# An antibody Fv against a HicA family toxin

The surface covered by this antibody Fv spans a helix, neighbouring strands and the loops beside them, mixing charged side chains with exposed valines and accessible backbone. It belongs to a HicA family addiction module toxin from the Parcubacteria group. All structures and binding effects described here are computed, so they are plausible estimates rather than measurements.

Target sequence: MPRFGRKVFSGEETVKILVKHFGFETVKTKGSHVKCRKEVDGRRITTIVPQHKELAPGTFLSALDLAEVTKEKFLIVANKKRK

Starting Fv: VH: DVQLQESGPSLVKPSQTLSLTCSVTGDSISSGRWSWIRKFPGNRLEYMGYVDSRGDTDYNPSLKSRISITRDTSKNQYYLDLNSVTTEDTATYYCANLAKFYWGQGTLVTVSA VL: DIVLTQSPATLSVTPGNSVSLSCRASQSVSGLLHWYQQKSHESPRLLIKYGDDLASGIPSRFRGRGRGTRFRLSINSVETEDFGMYFCQQSLSGLSTFGGGTKLEIK

The prefixes H: and L: mark the binder's heavy and light chains, and unprefixed residues belong to the target. Numbering is sequential along each chain. Each design modifies the baseline, meaning the best design so far.

Initially, the heavy chain meets Glu25, Thr26 and Lys28 in a target loop, and Glu39 and Arg44 on the strands. The light chain covers the helix from Glu12 to Lys20 and reaches Thr26, Val34, Gln51 and Arg82.

## The strands around Glu39 and Arg44

The first design combines H:S53N, L:S30T and L:S91A, and is predicted to weaken binding. In CDR-H2, H:Ser53 hydrogen-bonds to Glu39 and Arg44, whereas asparagine only rests against Glu39. In CDR-L1, L:Thr30 keeps the contact with Glu12 but loses Val15 and the hydrogen bond to Gln51. L:Ala91 in CDR-L3 preserves the backbone bond to Thr26, while light-chain contacts with Val19 and Arg82 disappear. The lost polar interactions may explain the result, though no single edit can be blamed.

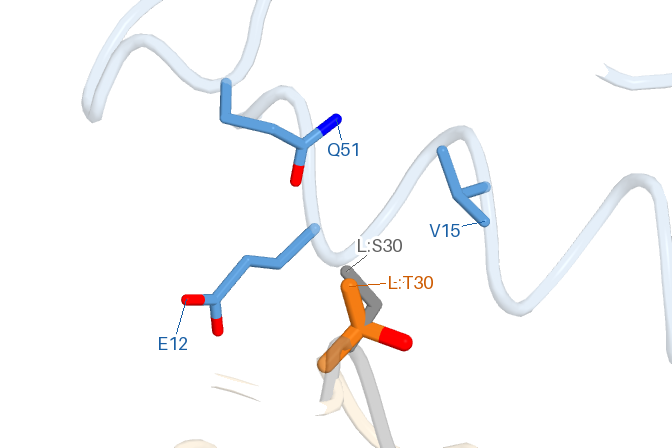
L:S30T beside Glu12, Val15 and Gln51, with the old side chain gray, the new one orange and target residues blue. In every panel, a dashed line is a polar contact in that particular model; the text follows the consensus of the predictions, so the two can differ.

With H:D52E and H:R54Q, both in CDR-H2, predicted binding is stronger. H:Asp52 forms a salt bridge with Arg44, and the longer glutamate reaches Arg37 as well. H:Arg54 holds a positive charge close to Arg44, whereas neutral glutamine only grazes it. Together the edits plausibly suit this arginine-rich patch better, even though H:Arg33 now lies near Arg37. Both enter the baseline.

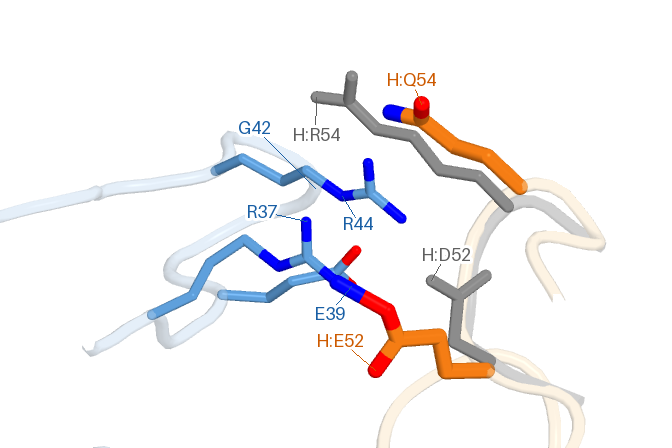
H:D52E and H:R54Q with Arg37, Glu39 and Arg44.

## The loop around Glu25 and Thr26

The combination of H:R33P, L:D53P and L:L92V is predicted to be strongly deleterious. In the baseline, H:Arg33 of CDR-H1 pairs with Glu25 and hydrogen-bonds to the Thr26 backbone. L:Asp53 of CDR-L2 pairs with Lys20, and L:Leu92 of CDR-L3 lies against Val34 while its backbone bonds to Thr26. The variant cannot be placed reliably on the target, so its contacts are unknown. The prolines remove charged partners and may also distort their loops.

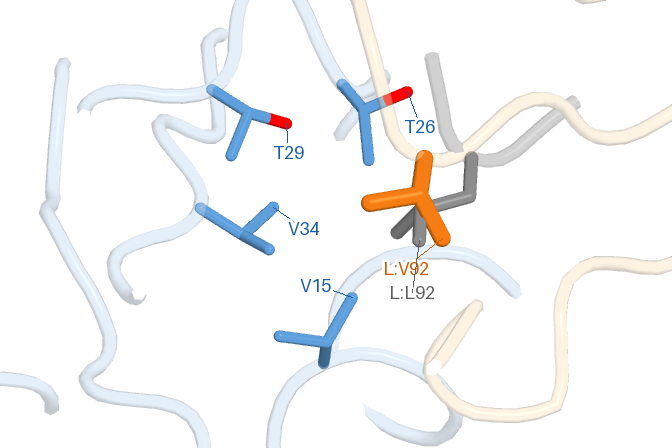
L:L92V with Val15, Thr26 and Val34.

Pairing H:R33P with L:D53Q is also predicted to weaken binding greatly, and again leaves the binding arrangement uncertain. Keeping L:Leu92 and avoiding the light-chain proline is therefore no rescue. The shared H:Pro33, which cannot donate a hydrogen bond, is a reasonable suspect, but both designs also remove the charge facing Lys20.

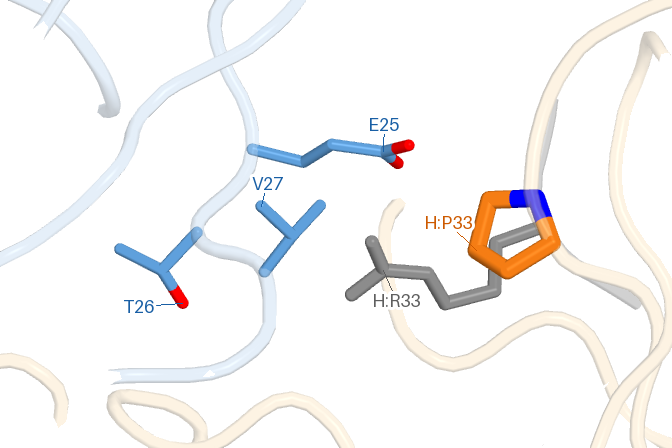
H:R33P beside Glu25, Thr26 and Val27.

Together, H:G32S, H:R33K and L:L92Y are predicted to be beneficial. H:Gly32 hardly reaches Glu25, while serine hydrogen-bonds to it. H:Lys33 trades the arginine's salt bridge for a backbone bond to Glu25, keeps the bond to Thr26, adds contact with Val27 and avoids the like charge of Arg37. L:Tyr92 retains the leucine's contacts and adds packing and a hydrogen bond with Gln51.

Elsewhere, the heavy chain gains contacts with Glu39 and Lys28, while L:Ser30 lets go of Val15 and Gln51 and L:Tyr50 loses its bond to Lys16. A closer fit along the target loop may outweigh these losses, but the contributions cannot be separated. All three edits are carried forward.

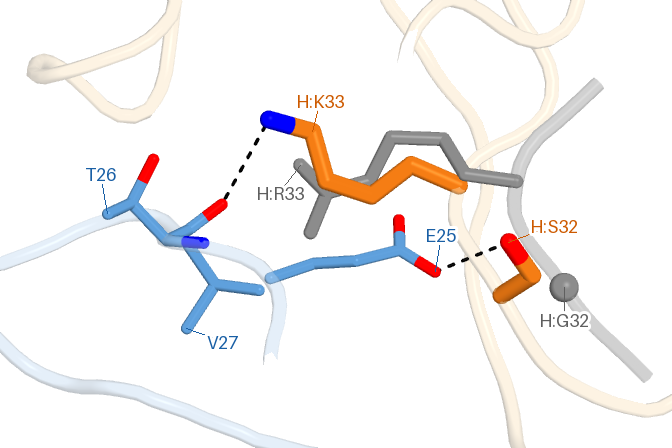
H:G32S and H:R33K with Glu25, Thr26 and Val27.

## The helix beneath CDR-L1

L:L32F alone makes predicted binding much weaker. L:Leu32 sits against Lys16 and Val19, and phenylalanine touches these and Val15 too. However, H:Lys33 loses its packing against Glu25, as does L:Tyr92 against Gln51. The rigid ring may be too bulky here, gaining local contact by shifting the rest of the interface.

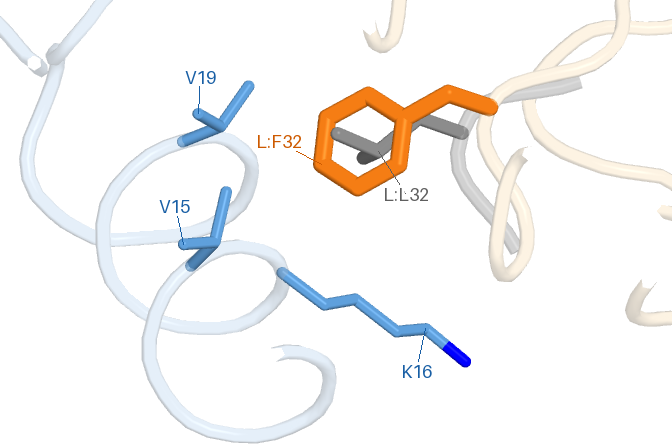
L:L32F against Val15, Lys16 and Val19.

The nearby edit L:S30G is predicted to strengthen binding. By this stage L:Ser30 only rests against Glu12, and glycine merely brushes Glu12 and Lys16. The contacts do not explain the gain, although glycine might let the loop settle more comfortably. The edit joins the baseline.

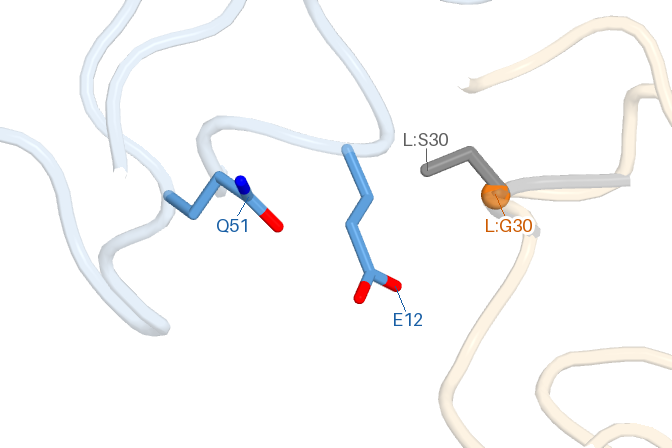
L:S30G near Glu12 and Gln51.

## CDR-H2 between Arg44 and Lys28

H:S53E is predicted to be deleterious. Glutamate keeps the backbone bond to Arg44 but loses the serine's side-chain hydrogen bonds to Glu39 and Arg44. Its neighbour H:Glu52 also loses its salt bridge with Arg44. Repulsion from Glu39 may contribute, but neutral asparagine drops the same hydrogen bonds, suggesting that the small hydroxyl is what fits.

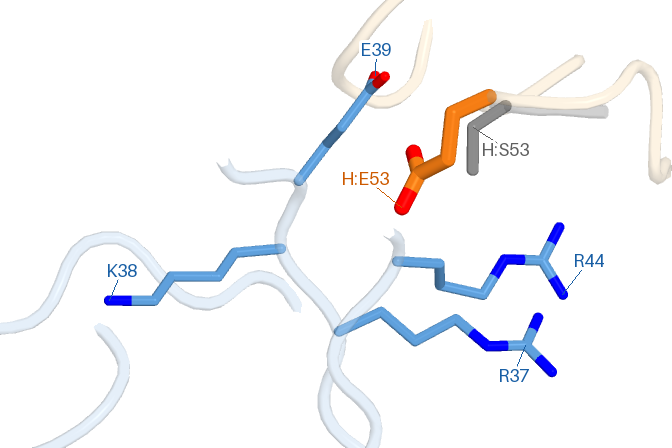
H:S53E among Arg37, Glu39 and Arg44.

Predicted binding is far weaker with H:D58Y. Both aspartate and tyrosine lie against Lys28, but the ring replaces a negative charge beside that lysine with bulk. H:Tyr50 loses its hydrogen bond to the Lys28 backbone, H:Lys33 leaves Val27, and H:Ser53 loses its backbone bond to Arg44. The larger residue appears to disturb how the heavy chain sits.

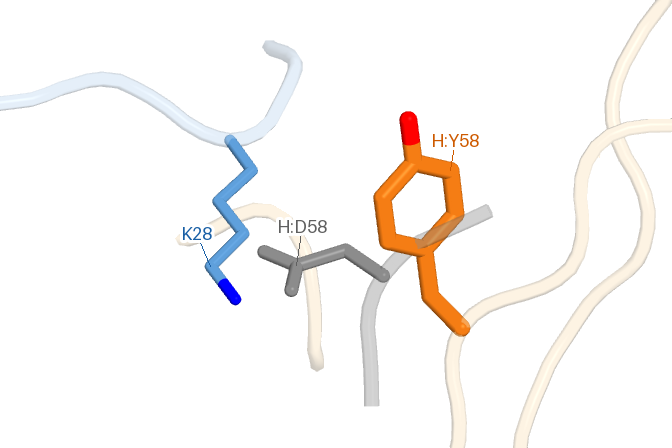
H:D58Y beside Lys28.

A design carrying H:Q54N, H:D58E and L:D53E is predicted to weaken binding. H:Asn54 keeps the glutamine's contact with Arg44 and adds a hydrogen bond. H:Glu58 stays against Lys28 and bonds to its backbone, and L:Glu53 preserves the salt bridge with Lys20. Yet H:Ser53 loses its bonds to Arg44 and its packing against Glu39, which may cost more than the new bonds provide.

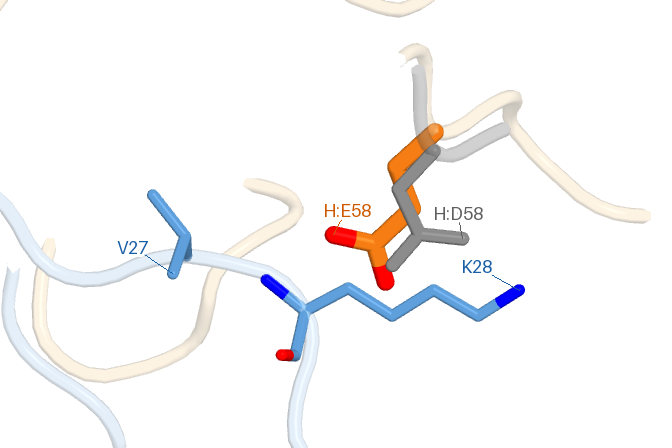
H:D58E with Val27 and Lys28.

Introducing H:E52I, H:D58Y and L:D53F is predicted to be highly deleterious. The original carboxylates face Arg37 and Arg44, Lys28, and Lys20, respectively, and their replacements yield no dependable model of the complex. Lost charge complementarity is a likely cause. Since H:D58Y alone already carries a large predicted penalty, the cost of the other edits is unclear.

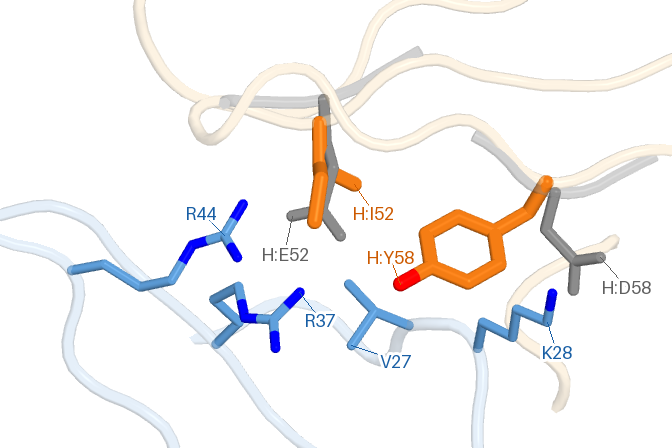
H:E52I and H:D58Y laid onto the baseline's pose, with Lys28, Arg37 and Arg44.

## The tyrosines facing Lys20, Lys28 and Val34

With L:S28T and L:Y50V, predicted binding is much weaker. In the baseline, L:Ser28 of CDR-L1 hydrogen-bonds to Glu12 and L:Tyr50 of CDR-L2 leans on Lys20, at opposite ends of the covered helix. The variant's placement is too uncertain to assign contacts. Valine may lack the ring's reach, and threonine's extra methyl could misalign the hydroxyl.

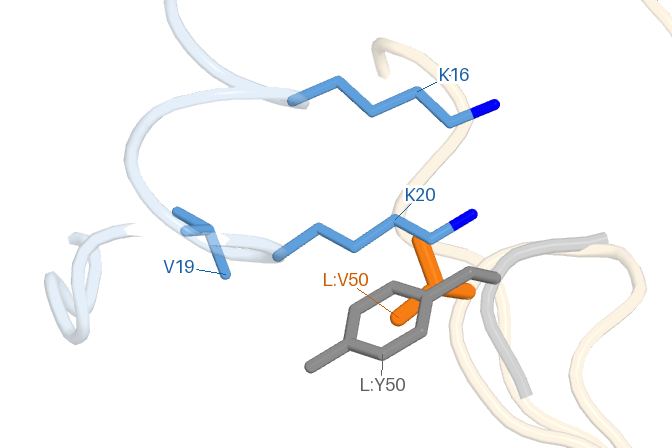
L:Y50V near Lys16, Val19 and Lys20.

H:S31K together with H:Y50L is predicted to weaken binding sharply. In CDR-H1, H:Lys31 touches Glu39 as serine does, without forming a salt bridge. In CDR-H2, H:Leu50 lacks the tyrosine's hydroxyl for bonding to the Lys28 backbone and makes no lasting target contact. H:Lys33 also leaves Val27, and interactions with Arg44 thin out. Losing the tyrosine's anchor is a plausible cause, though it is not tested alone.

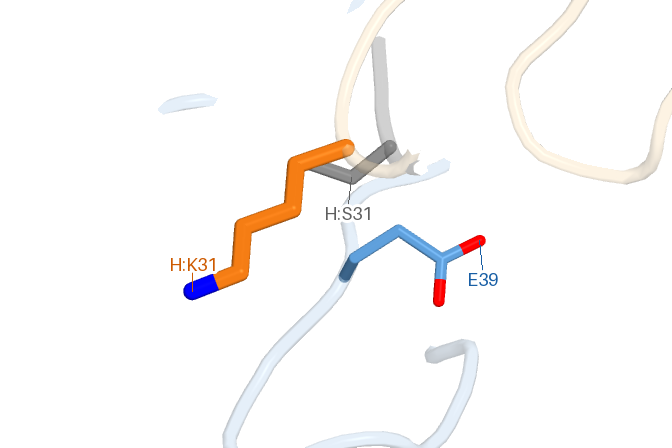
H:S31K beside Glu39.

L:L92Y's position is changed again by L:Y92I, which is predicted to be neutral. In the current baseline, tyrosine contacts Glu12, Val15, Val34 and Gln51, and its backbone bonds to Thr26. Isoleucine keeps only the valines, while L:Tyr50 gains contact with Val19 and H:Lys33 loses packing against Glu25. Covering the valines may thus be this position's main role. The baseline keeps tyrosine.

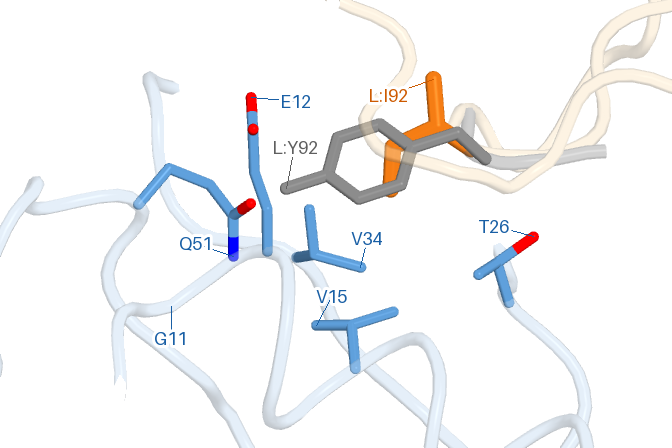
L:Y92I among Glu12, Val15, Thr26, Val34 and Gln51.

## The side chains opposite Lys20 and Glu25

On its own, L:D53E leaves predicted binding essentially unchanged. Either carboxylate forms the salt bridge with Lys20, whose flexible side chain probably accommodates the difference in length. This points to the heavy-chain edits as the likelier problem in the earlier combination with H:Q54N and H:D58E. Aspartate stays in the baseline.

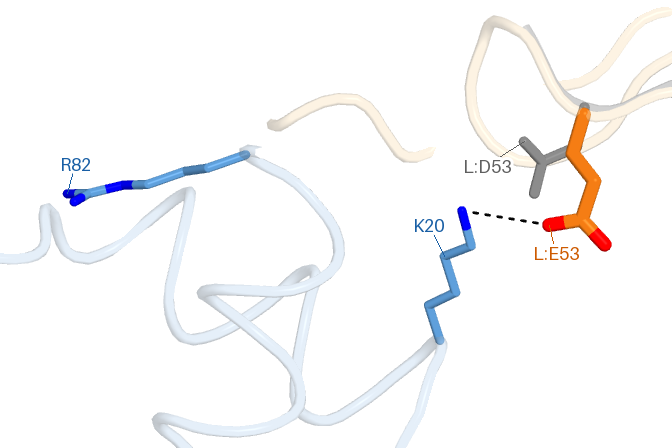
L:D53E with Lys20 and Arg82.

In CDR-H3, H:A99I is predicted to be strongly deleterious. Alanine and isoleucine both touch Glu25, and the only loss elsewhere is the packing of H:Ser53 against Glu39. These contacts hardly explain so large an effect, though a branched hydrophobic group might crowd Glu25 or shield its charge from water.

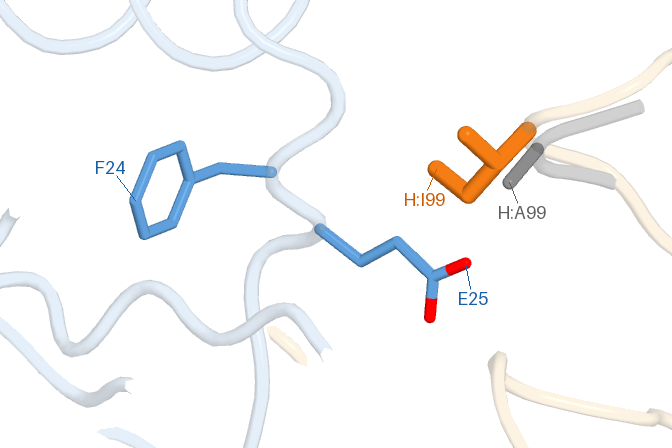
H:A99I beside Phe24 and Glu25.

## The interface as a whole

The best design carries H:G32S, H:R33K, H:D52E, H:R54Q, L:S30G and L:L92Y. Its predicted binding is much stronger than that of the starting Fv, and its interface is modelled with confidence.

Final Fv: VH: DVQLQESGPSLVKPSQTLSLTCSVTGDSISSSKWSWIRKFPGNRLEYMGYVESQGDTDYNPSLKSRISITRDTSKNQYYLDLNSVTTEDTATYYCANLAKFYWGQGTLVTVSA VL: DIVLTQSPATLSVTPGNSVSLSCRASQSVGGLLHWYQQKSHESPRLLIKYGDDLASGIPSRFRGRGRGTRFRLSINSVETEDFGMYFCQQSYSGLSTFGGGTKLEIK

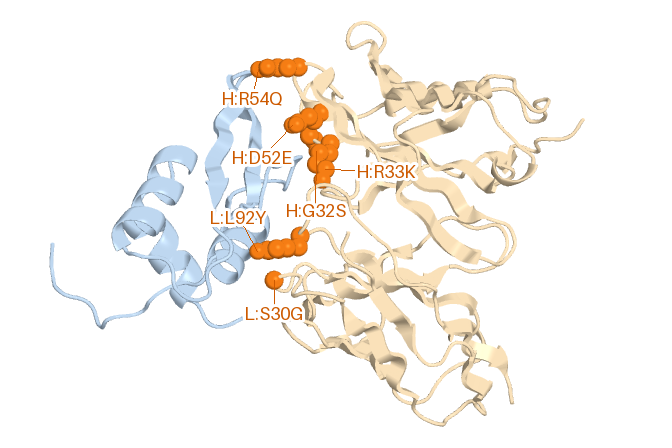
The final complex, with the target pale blue, the binder pale orange and side chains that differ from the start as orange spheres.

The predictions favor acidic side chains opposite the target's basic ones: H:Glu52 and H:Asp56 at the arginine patch, H:Asp58 beside Lys28, and either aspartate or glutamate at L:53 for Lys20. Near Arg44, they favor the small hydroxyl of H:Ser53 and, in combination with H:Glu52, a neutral H:Gln54. The target loop is held by hydrogen bonds from H:Ser32, H:Lys33, H:Tyr50 and the CDR-L3 backbone, although the evidence for those side chains comes from combined edits.

Along the helix, the preferred arrangement has glycine at L:30, leucine at L:32 and either tyrosine or isoleucine at L:92, with L:Ser28 and L:Tyr50 retained. The predictions argue against added bulk at L:32, H:58 and H:99, longer side chains at H:53, and combinations that put proline at H:33 or strip away the carboxylates. An added contact is worth judging by what happens to the rest of the interface.